Q: The target is a bacterial 2-hydroxychromene-2-carboxylate isomerase: MKLEFWFEFASTYSYLTAMRLPDEAAKRGIEVTWRPFLLGPIFAAQGLETTPFLVYPMKGRYLLRDMDRRARALGLEFYLPDTFPQNGLLAARVATAALPDPAGMRFCQNVYQAEFAHGQTIADPDVVARCAKDAGLDAEILDRAQTDPVKQALRATTEEALSRGIFGAPSFTVGDELFWGDDRLEDAFDWAAKHG

The starting minibinder is: GQEDLNRRYREVLEKAEAILAKYPEQVPQSLKDLVDLMRRVAASGKATEEDFLDVEINLYFVVWQAPEPPRKEIRELLEFAKEQI

In silico complex, binder last:
């Protein structure tokens, strides 16, 4: 049974999912499709002017503490970069161009680590280029990511996310079922195994 | 036509430049980067509807990163850019 992983590079919890998902899905024999999308248009469609993280400081502090606990439990480093939320548009376009190639998944993991483990600015094309090179993507991938077909594909995937009721990241879909949050990944796996 | 698209694109660019000039120490780097990109598109004389959508998508990130007071003006720019297509 197939599980779709919907992610956006500005999302802290999506980092946790991205780093653990390939191994955990393989252990369960579950095929995963990686779907990059953009939260900005989705928040705007719901009347939100910015992310909840920026609007609710007490909740933001809780999320940072919770991320510290969860990252430690997974053996992952987590540091909130000085610029946050970051502009992940270029990275999302590269991911759109590269997926479903396994190098595309490695690229996504590299970007999350650059952002949340190494404190790098993922809007910087040089950071994205290093992530791509280290993942084994070809040298022309950044140029292809900036073509109209790739831009259109990412926009279409974002519109699909909205139409399916996706309102945050990470999200998981199994057929018509929607699960939201890293802490729902196991539930999504269970659903995929039971209804597959 | 093309002349109309170029004129409307320059209008969006001029508004973005005005915000940058008004709040030079408060605007996020993402706005400066976007203005550089828009200048290149405007100079090409070949602005497309896709270029407007590109500005819109980038502006969501700029709004997220901007402090007030520039944030309010950047939100208004985002709505203006959406109206051009």
């Amino acid at each position: 049974m197939k599980l779709e992983f919907w992610f956006e590079f500005a999302s802290t919890y999506s980092y946790l999912t991205a780093m653990r998902l390939p191994d955990e899905a393989a252990k369960r024999g579950i095929e995963v499709t990686w779907r990059p999308f953009l939260l900005g248009p989705i928040f705007a469609a719901q009347g939100l002017e910015t992310t909840p993280f920026l609007v609710y400081p007490m909740k933001g502090r809780y999320l940072l503490r919770d991320m510290d606990r969860r990252a430690r439990a997974l053996g992952l480093e987590f540091y909130l970069p000085d610029t946050f939320p970051q502009n992940g548009l270029l990275a999302a376009r590269v991911a759109t161009a590269a997926l479903p190639d396994p190098a595309g998944m490695r690229f996504c993991q590299n970007v999350y680590q650059a952002e949340f483990a190494h404190g790098q600015t993922i809007a910087d094309p040089d950071v994205v280029a290093r992530c791509a090179k280290d993942a084994g993507l070809d040298a022309e991938i950044l140029d292809r990511a900036q073509t109209d077909p790739v831009k259109q594909a990412l926009r279409a995937t974002t519109e699909e996310a909205l139409s399916r009721g996706i309102f945050g990241a990470p999200s998981f879909t199994v057929g018509d079922e929607l699960f939201w949050g890293d802490d729902r990944l196991e539930d999504a796996f269970d659903w995929a195994a039971k209804h597959g | 036509g093309q002349e109309d698209l170029n004129r409307r694109y320059r209008e969006v660019l001029e508004k973005a430049e005005a915000i940058l000039a008004k709040y030079p120490e408060q605007v996020p780097q993402s706005l400066k980067d976007l203005v550089d990109l828009m200048r290149r598109v405007a100079a090409s004389g070949k602005a497309t509807e896709e270029d407007f959508l590109d500005v819109e998508i980038n502006l969501y990130f700029v709004v997220w990163q901007a402090p007030e007071p520039p944030r309010k003006e950047i939100r208004e720019l985002l709505e203006f850019a959406k109206e051009q297509i």

A: Every structure and binding outcome here comes from computation rather than measurement.

Q: In round 1, does Trp64 to Phe make the binder less sticky toward the target?

A: Yes, it is predicted to be less sticky, so the start remains our reference. Trp64, on binder helix 3, rests against the target's Leu39, Gly40, Phe43, Thr50, Thr51 and Pro85. The variant cannot be placed reliably, but a smaller ring probably fills that space less well.

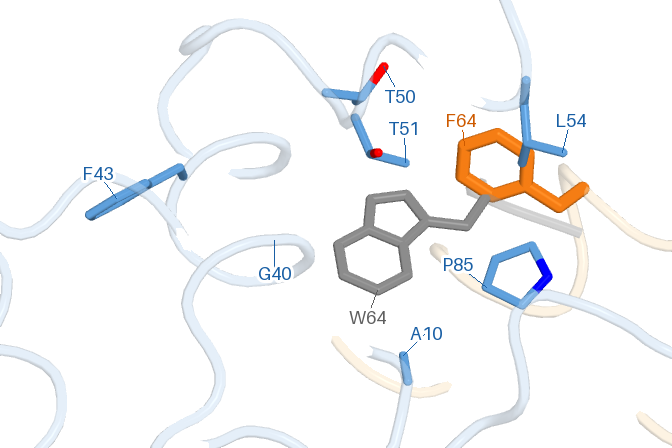
Trp64 to Phe near target Phe43, Thr50 and Pro85, with the old side chain gray, the new one orange and target residues blue. Throughout, dashed lines are the polar contacts of just the one model drawn; the text follows the consensus of the predictions, so the two can differ.

Q: What consequence does Tyr60 to Glu have?

A: Predicted binding becomes weaker. Tyr60, also on helix 3, covers Gly40, Pro41 and Ala44 of a target helix. Glutamate's position is uncertain, but a charge seems a poor match for this nonpolar patch.

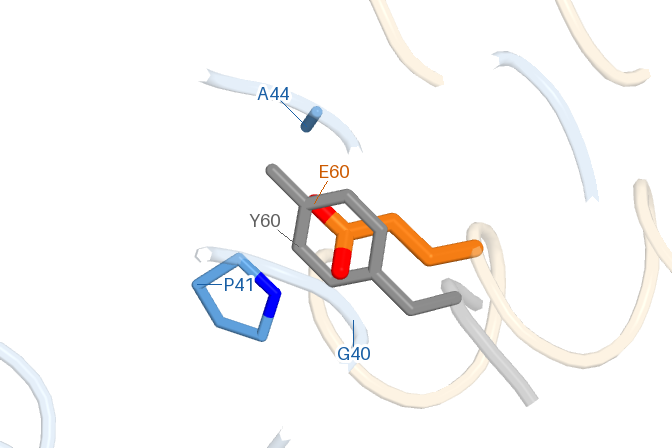
Tyr60 to Glu beside target Gly40, Pro41 and Ala44.

Q: Does Gln65 to Phe help or hurt?

A: It hurts badly in the prediction. From helix 3, Gln65 hydrogen-bonds to the backbone of target Pro85. A phenylalanine side chain cannot make that bond, which may be why no convincing complex emerges.

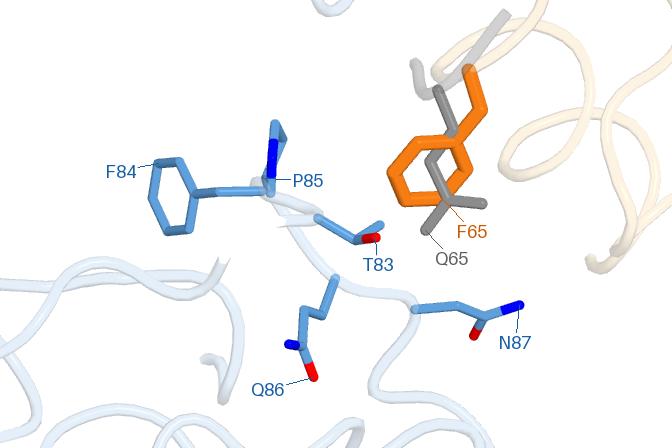
Gln65 to Phe beside target Thr83, Pro85 and Gln86.

Q: How would binding shift with Asp54 to Leu and Val63 to Lys?

A: It is expected to weaken greatly. Both sit on helix 3, where Asp54 forms salt bridges with target Arg93 and Lys151, while Val63 only grazes target Glu49. Losing the bridges is a plausible cause, but the new contacts are unknown and the effects cannot be separated.

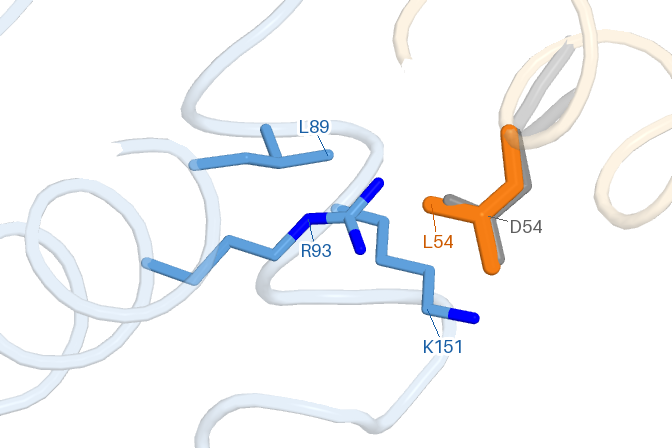
Asp54 to Leu, overlaid on the reference pose, near target Arg93 and Lys151.

Q: Is the binder improved by Asn58 to Ile?

A: It appears not; predicted binding worsens. Asn58, on helix 3, only brushes target Asn87 and Leu89, and the variant has no dependable placement, so the contacts do not explain the loss.

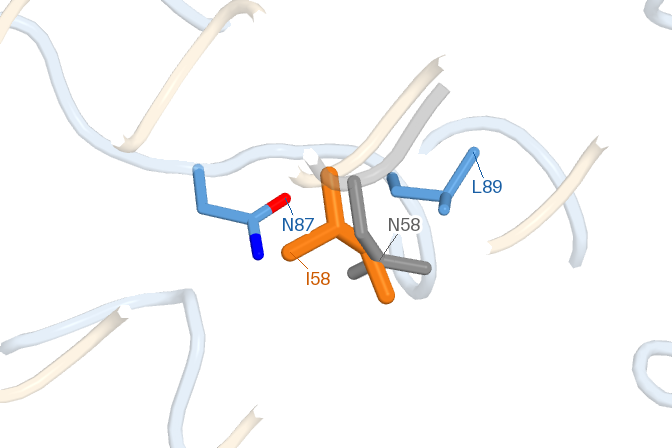
Asn58 to Ile beside target Asn87 and Leu89.

Q: Estimate whether Leu53 to Gln with Asp54 to Ser improves, impairs or maintains binding.

A: The pair is predicted to impair it severely. Leu53, on helix 3, lies against target Arg155. Although the new arrangement is unclear, this round replaces both that nonpolar side chain and the neighboring negative charge, and either could matter.

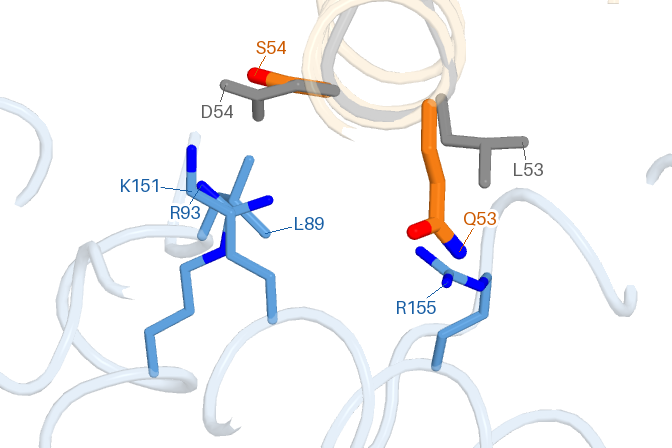
Leu53 to Gln and Asp54 to Ser, overlaid on the reference pose, near target Arg93, Lys151 and Arg155.

Q: With Asp54 to Trp and Tyr60 to Ser, does the binder become less sticky?

A: Yes, far less, as modelled. Tryptophan cannot form salt bridges with target Arg93 and Lys151, and serine is probably too small to cover the patch around target Pro41. Without a trustworthy structure, both reasons are inferences.

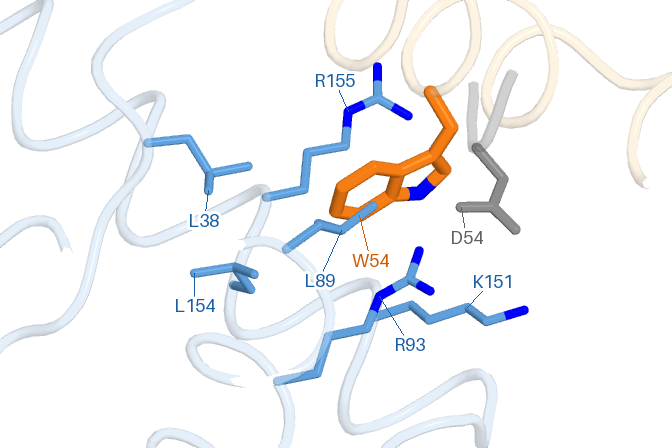
Asp54 to Trp near target Arg93, Lys151 and Arg155.

Q: In round 8, what follows from Phe61 to Tyr with Trp64 to Phe?

A: Predicted binding is about unchanged, and the start stays the reference. Phe61, on helix 3, contacts target Gln86, Asn87 and Leu89. Tyr61 gives up Leu89 but hydrogen-bonds to target Glu8, while Phe64 loses target Leu39. Since Phe64 alone does worse, Tyr61 appears to compensate, plausibly through its hydroxyl.

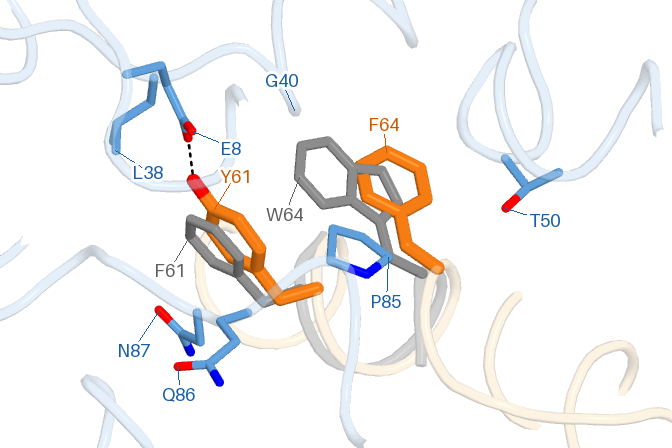
Phe61 to Tyr and Trp64 to Phe near target Glu8, Pro85 and Gln86.

Q: Do Trp64 to Tyr and Gln65 to Tyr help or hurt?

A: Together they hurt predicted binding greatly. Where the new rings settle is unresolved, but they may disturb both tryptophan's broad packing and glutamine's bond to target Pro85.

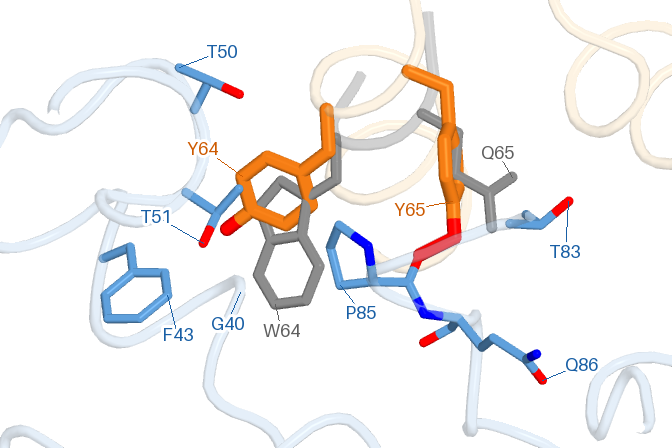
Trp64 to Tyr and Gln65 to Tyr near target Phe43, Thr83 and Pro85.

Q: How would binding shift if the binder took on Asp54 to Gln?

A: It is expected to weaken sharply. The variant's contacts are uncertain, but glutamine is polar and uncharged, which suggests that polarity alone does not satisfy target Arg93 and Lys151. Its extra length may also count.

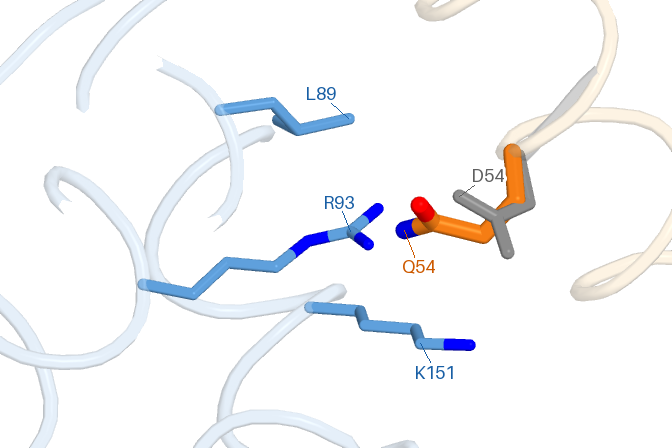
Asp54 to Gln, overlaid on the reference pose, near target Arg93 and Lys151.

Q: Is the binder improved by Tyr60 to Leu?

A: Apparently not; computed binding worsens. Leucine cannot be located reliably, but since glutamate also loses here, the surface around target Gly40 and Pro41 may prefer a flat ring over a merely greasy side chain.

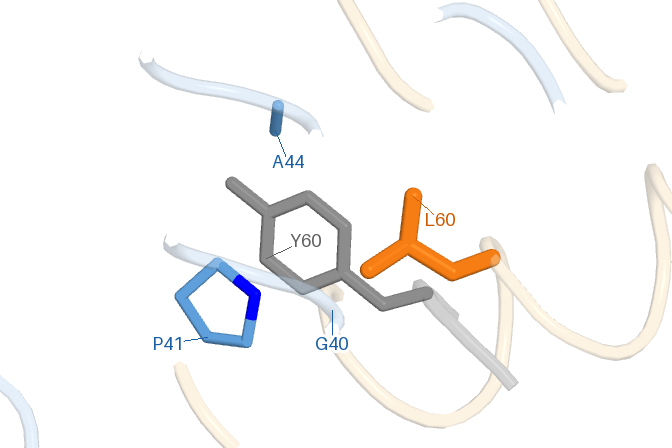
Tyr60 to Leu beside target Gly40, Pro41 and Ala44.

Q: What is your estimate for Glu50 to Arg with Leu53 to Ala?

A: Predicted binding is heavily impaired. Glu50, on helix 3, touches target Lys151 and forms a salt bridge with target Arg155. Arginine could repel both, while alanine offers less packing surface than leucine. No credible complex is available to distinguish these effects.

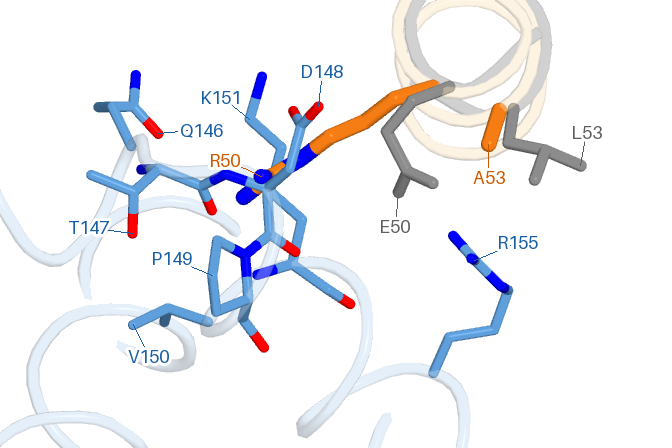
Glu50 to Arg and Leu53 to Ala, overlaid on the reference pose, near target Lys151 and Arg155.

Q: Does Glu50 to Tyr with Tyr60 to Trp make the binder less sticky?

A: Yes, less sticky by prediction. Tyr50 lies against target Asp148, Lys151 and Gln152 and hydrogen-bonds to Gln152, but the salt bridge to Arg155 is gone. Trp60 keeps target Gly40 and Ala44 but loses Pro41. The new contacts apparently do not repay those losses.

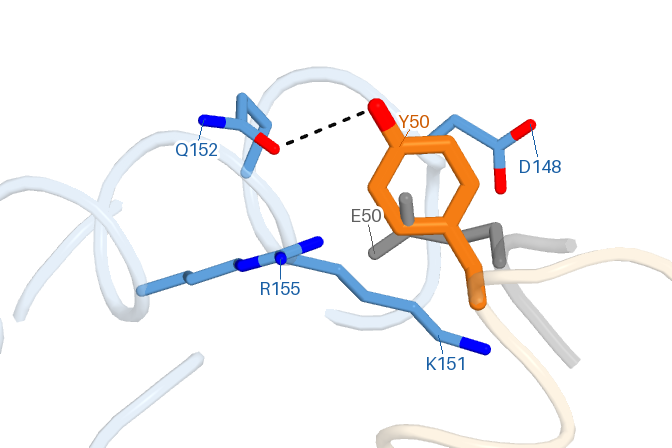
Glu50 to Tyr near target Asp148, Lys151, Gln152 and Arg155.

Q: What consequence do Leu53 to Met and Phe61 to Tyr have?

A: Predicted binding becomes much stronger, and this variant is the new reference. Met53 leans on target Arg155 as leucine does, and Tyr61 again hydrogen-bonds to target Glu8, now with Trp64 intact. Round 8 suggests that the tyrosine contributes, but neither substitution's share is isolated here.

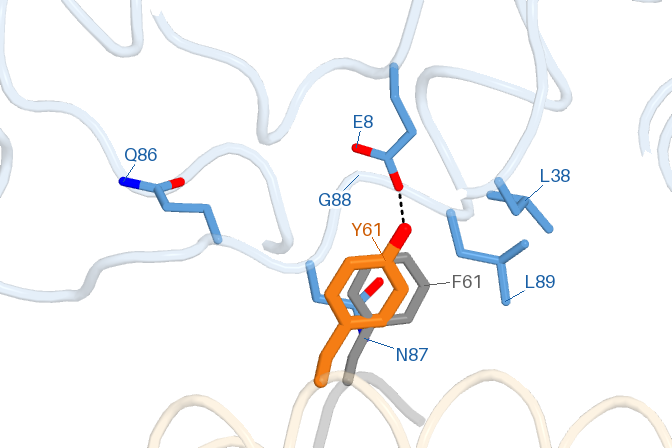
Phe61 to Tyr near target Glu8, Gln86 and Asn87.

Q: On that reference, does Asp54 to Gly help or hurt?

A: It hurts predicted binding badly. Glycine has no side chain to pair with target Arg93 and Lys151, and it may also loosen the binder's helix. The bound arrangement is again in doubt.

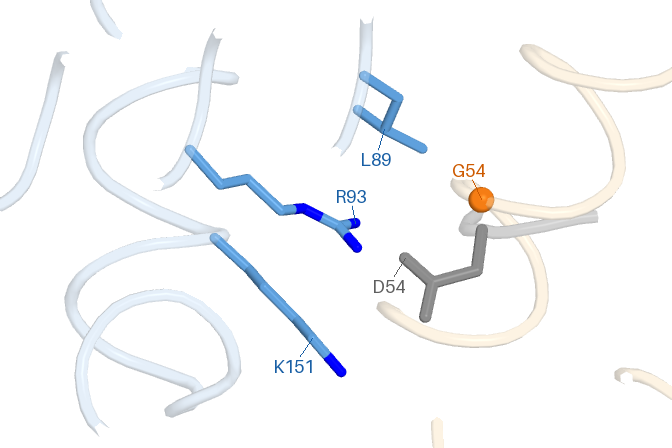
Asp54 to Gly near target Leu89, Arg93 and Lys151.

Q: How would binding shift with Tyr61 to Phe and Trp64 to Phe?

A: It is expected to weaken greatly. The pair removes the hydroxyl that reaches target Glu8 and shrinks the ring lying against target Leu39 and Phe43. The geometry is unsettled, but both losses probably matter, in line with rounds 1 and 8.

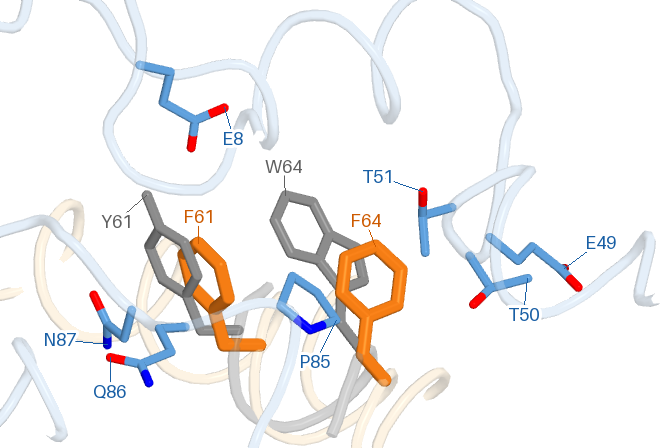
Tyr61 to Phe and Trp64 to Phe near target Glu8, Thr50 and Pro85.

Q: Is the binder improved by Met53 to Tyr?

A: It appears so; predicted binding strengthens, and this becomes the reference. Tyr53 still rests on target Arg155, while binder Asp54 stops packing against target Lys151 but keeps the salt bridge. An aromatic ring may suit arginine's flat, charged end, though the contacts alone do not explain the gain.

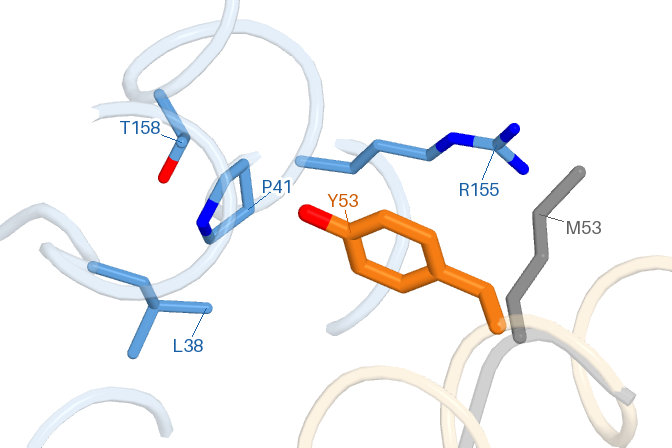
Met53 to Tyr near target Leu38, Arg155 and Thr158.

Q: Which design comes out best overall?

A: The one carrying Leu53 to Tyr and Phe61 to Tyr, predicted to bind far better than the start: GQEDLNRRYREVLEKAEAILAKYPEQVPQSLKDLVDLMRRVAASGKATEEDFYDVEINLYYVVWQAPEPPRKEIRELLEFAKEQI

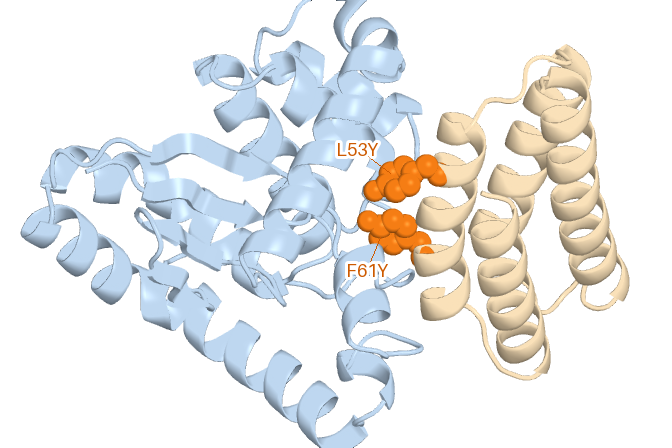
The final complex, with the target pale blue, the binder pale orange, and binder Tyr53 and Tyr61 as orange spheres.

Q: What does this target want from a binder?

A: The predictions favor an interface carried by binder helix 3. One end offers acids to a basic patch: Asp54 to target Arg93 and Lys151, and Glu50 to target Arg155, where Tyr53 also packs. Farther along, they favor Tyr60 over target Gly40 and Pro41, Tyr61 bonding to target Glu8, the large Trp64 ring against target Phe43 and its neighbors, and Gln65 bonding to the backbone of target Pro85.

Binder Asn58 hydrogen-bonds to target Asn87 in the final model, so a polar side chain seems apt there. Ile57 adds nonpolar packing and Arg75, on binder helix 4, pairs with target Glu49, though neither is varied.

The predictions argue most consistently against removing the charge at 54. They also disfavor glutamate or leucine at 60, a smaller ring at 64, an aromatic at 65 and isoleucine at 58. The case for keeping Glu50 is less certain, since it changes only alongside other substitutions.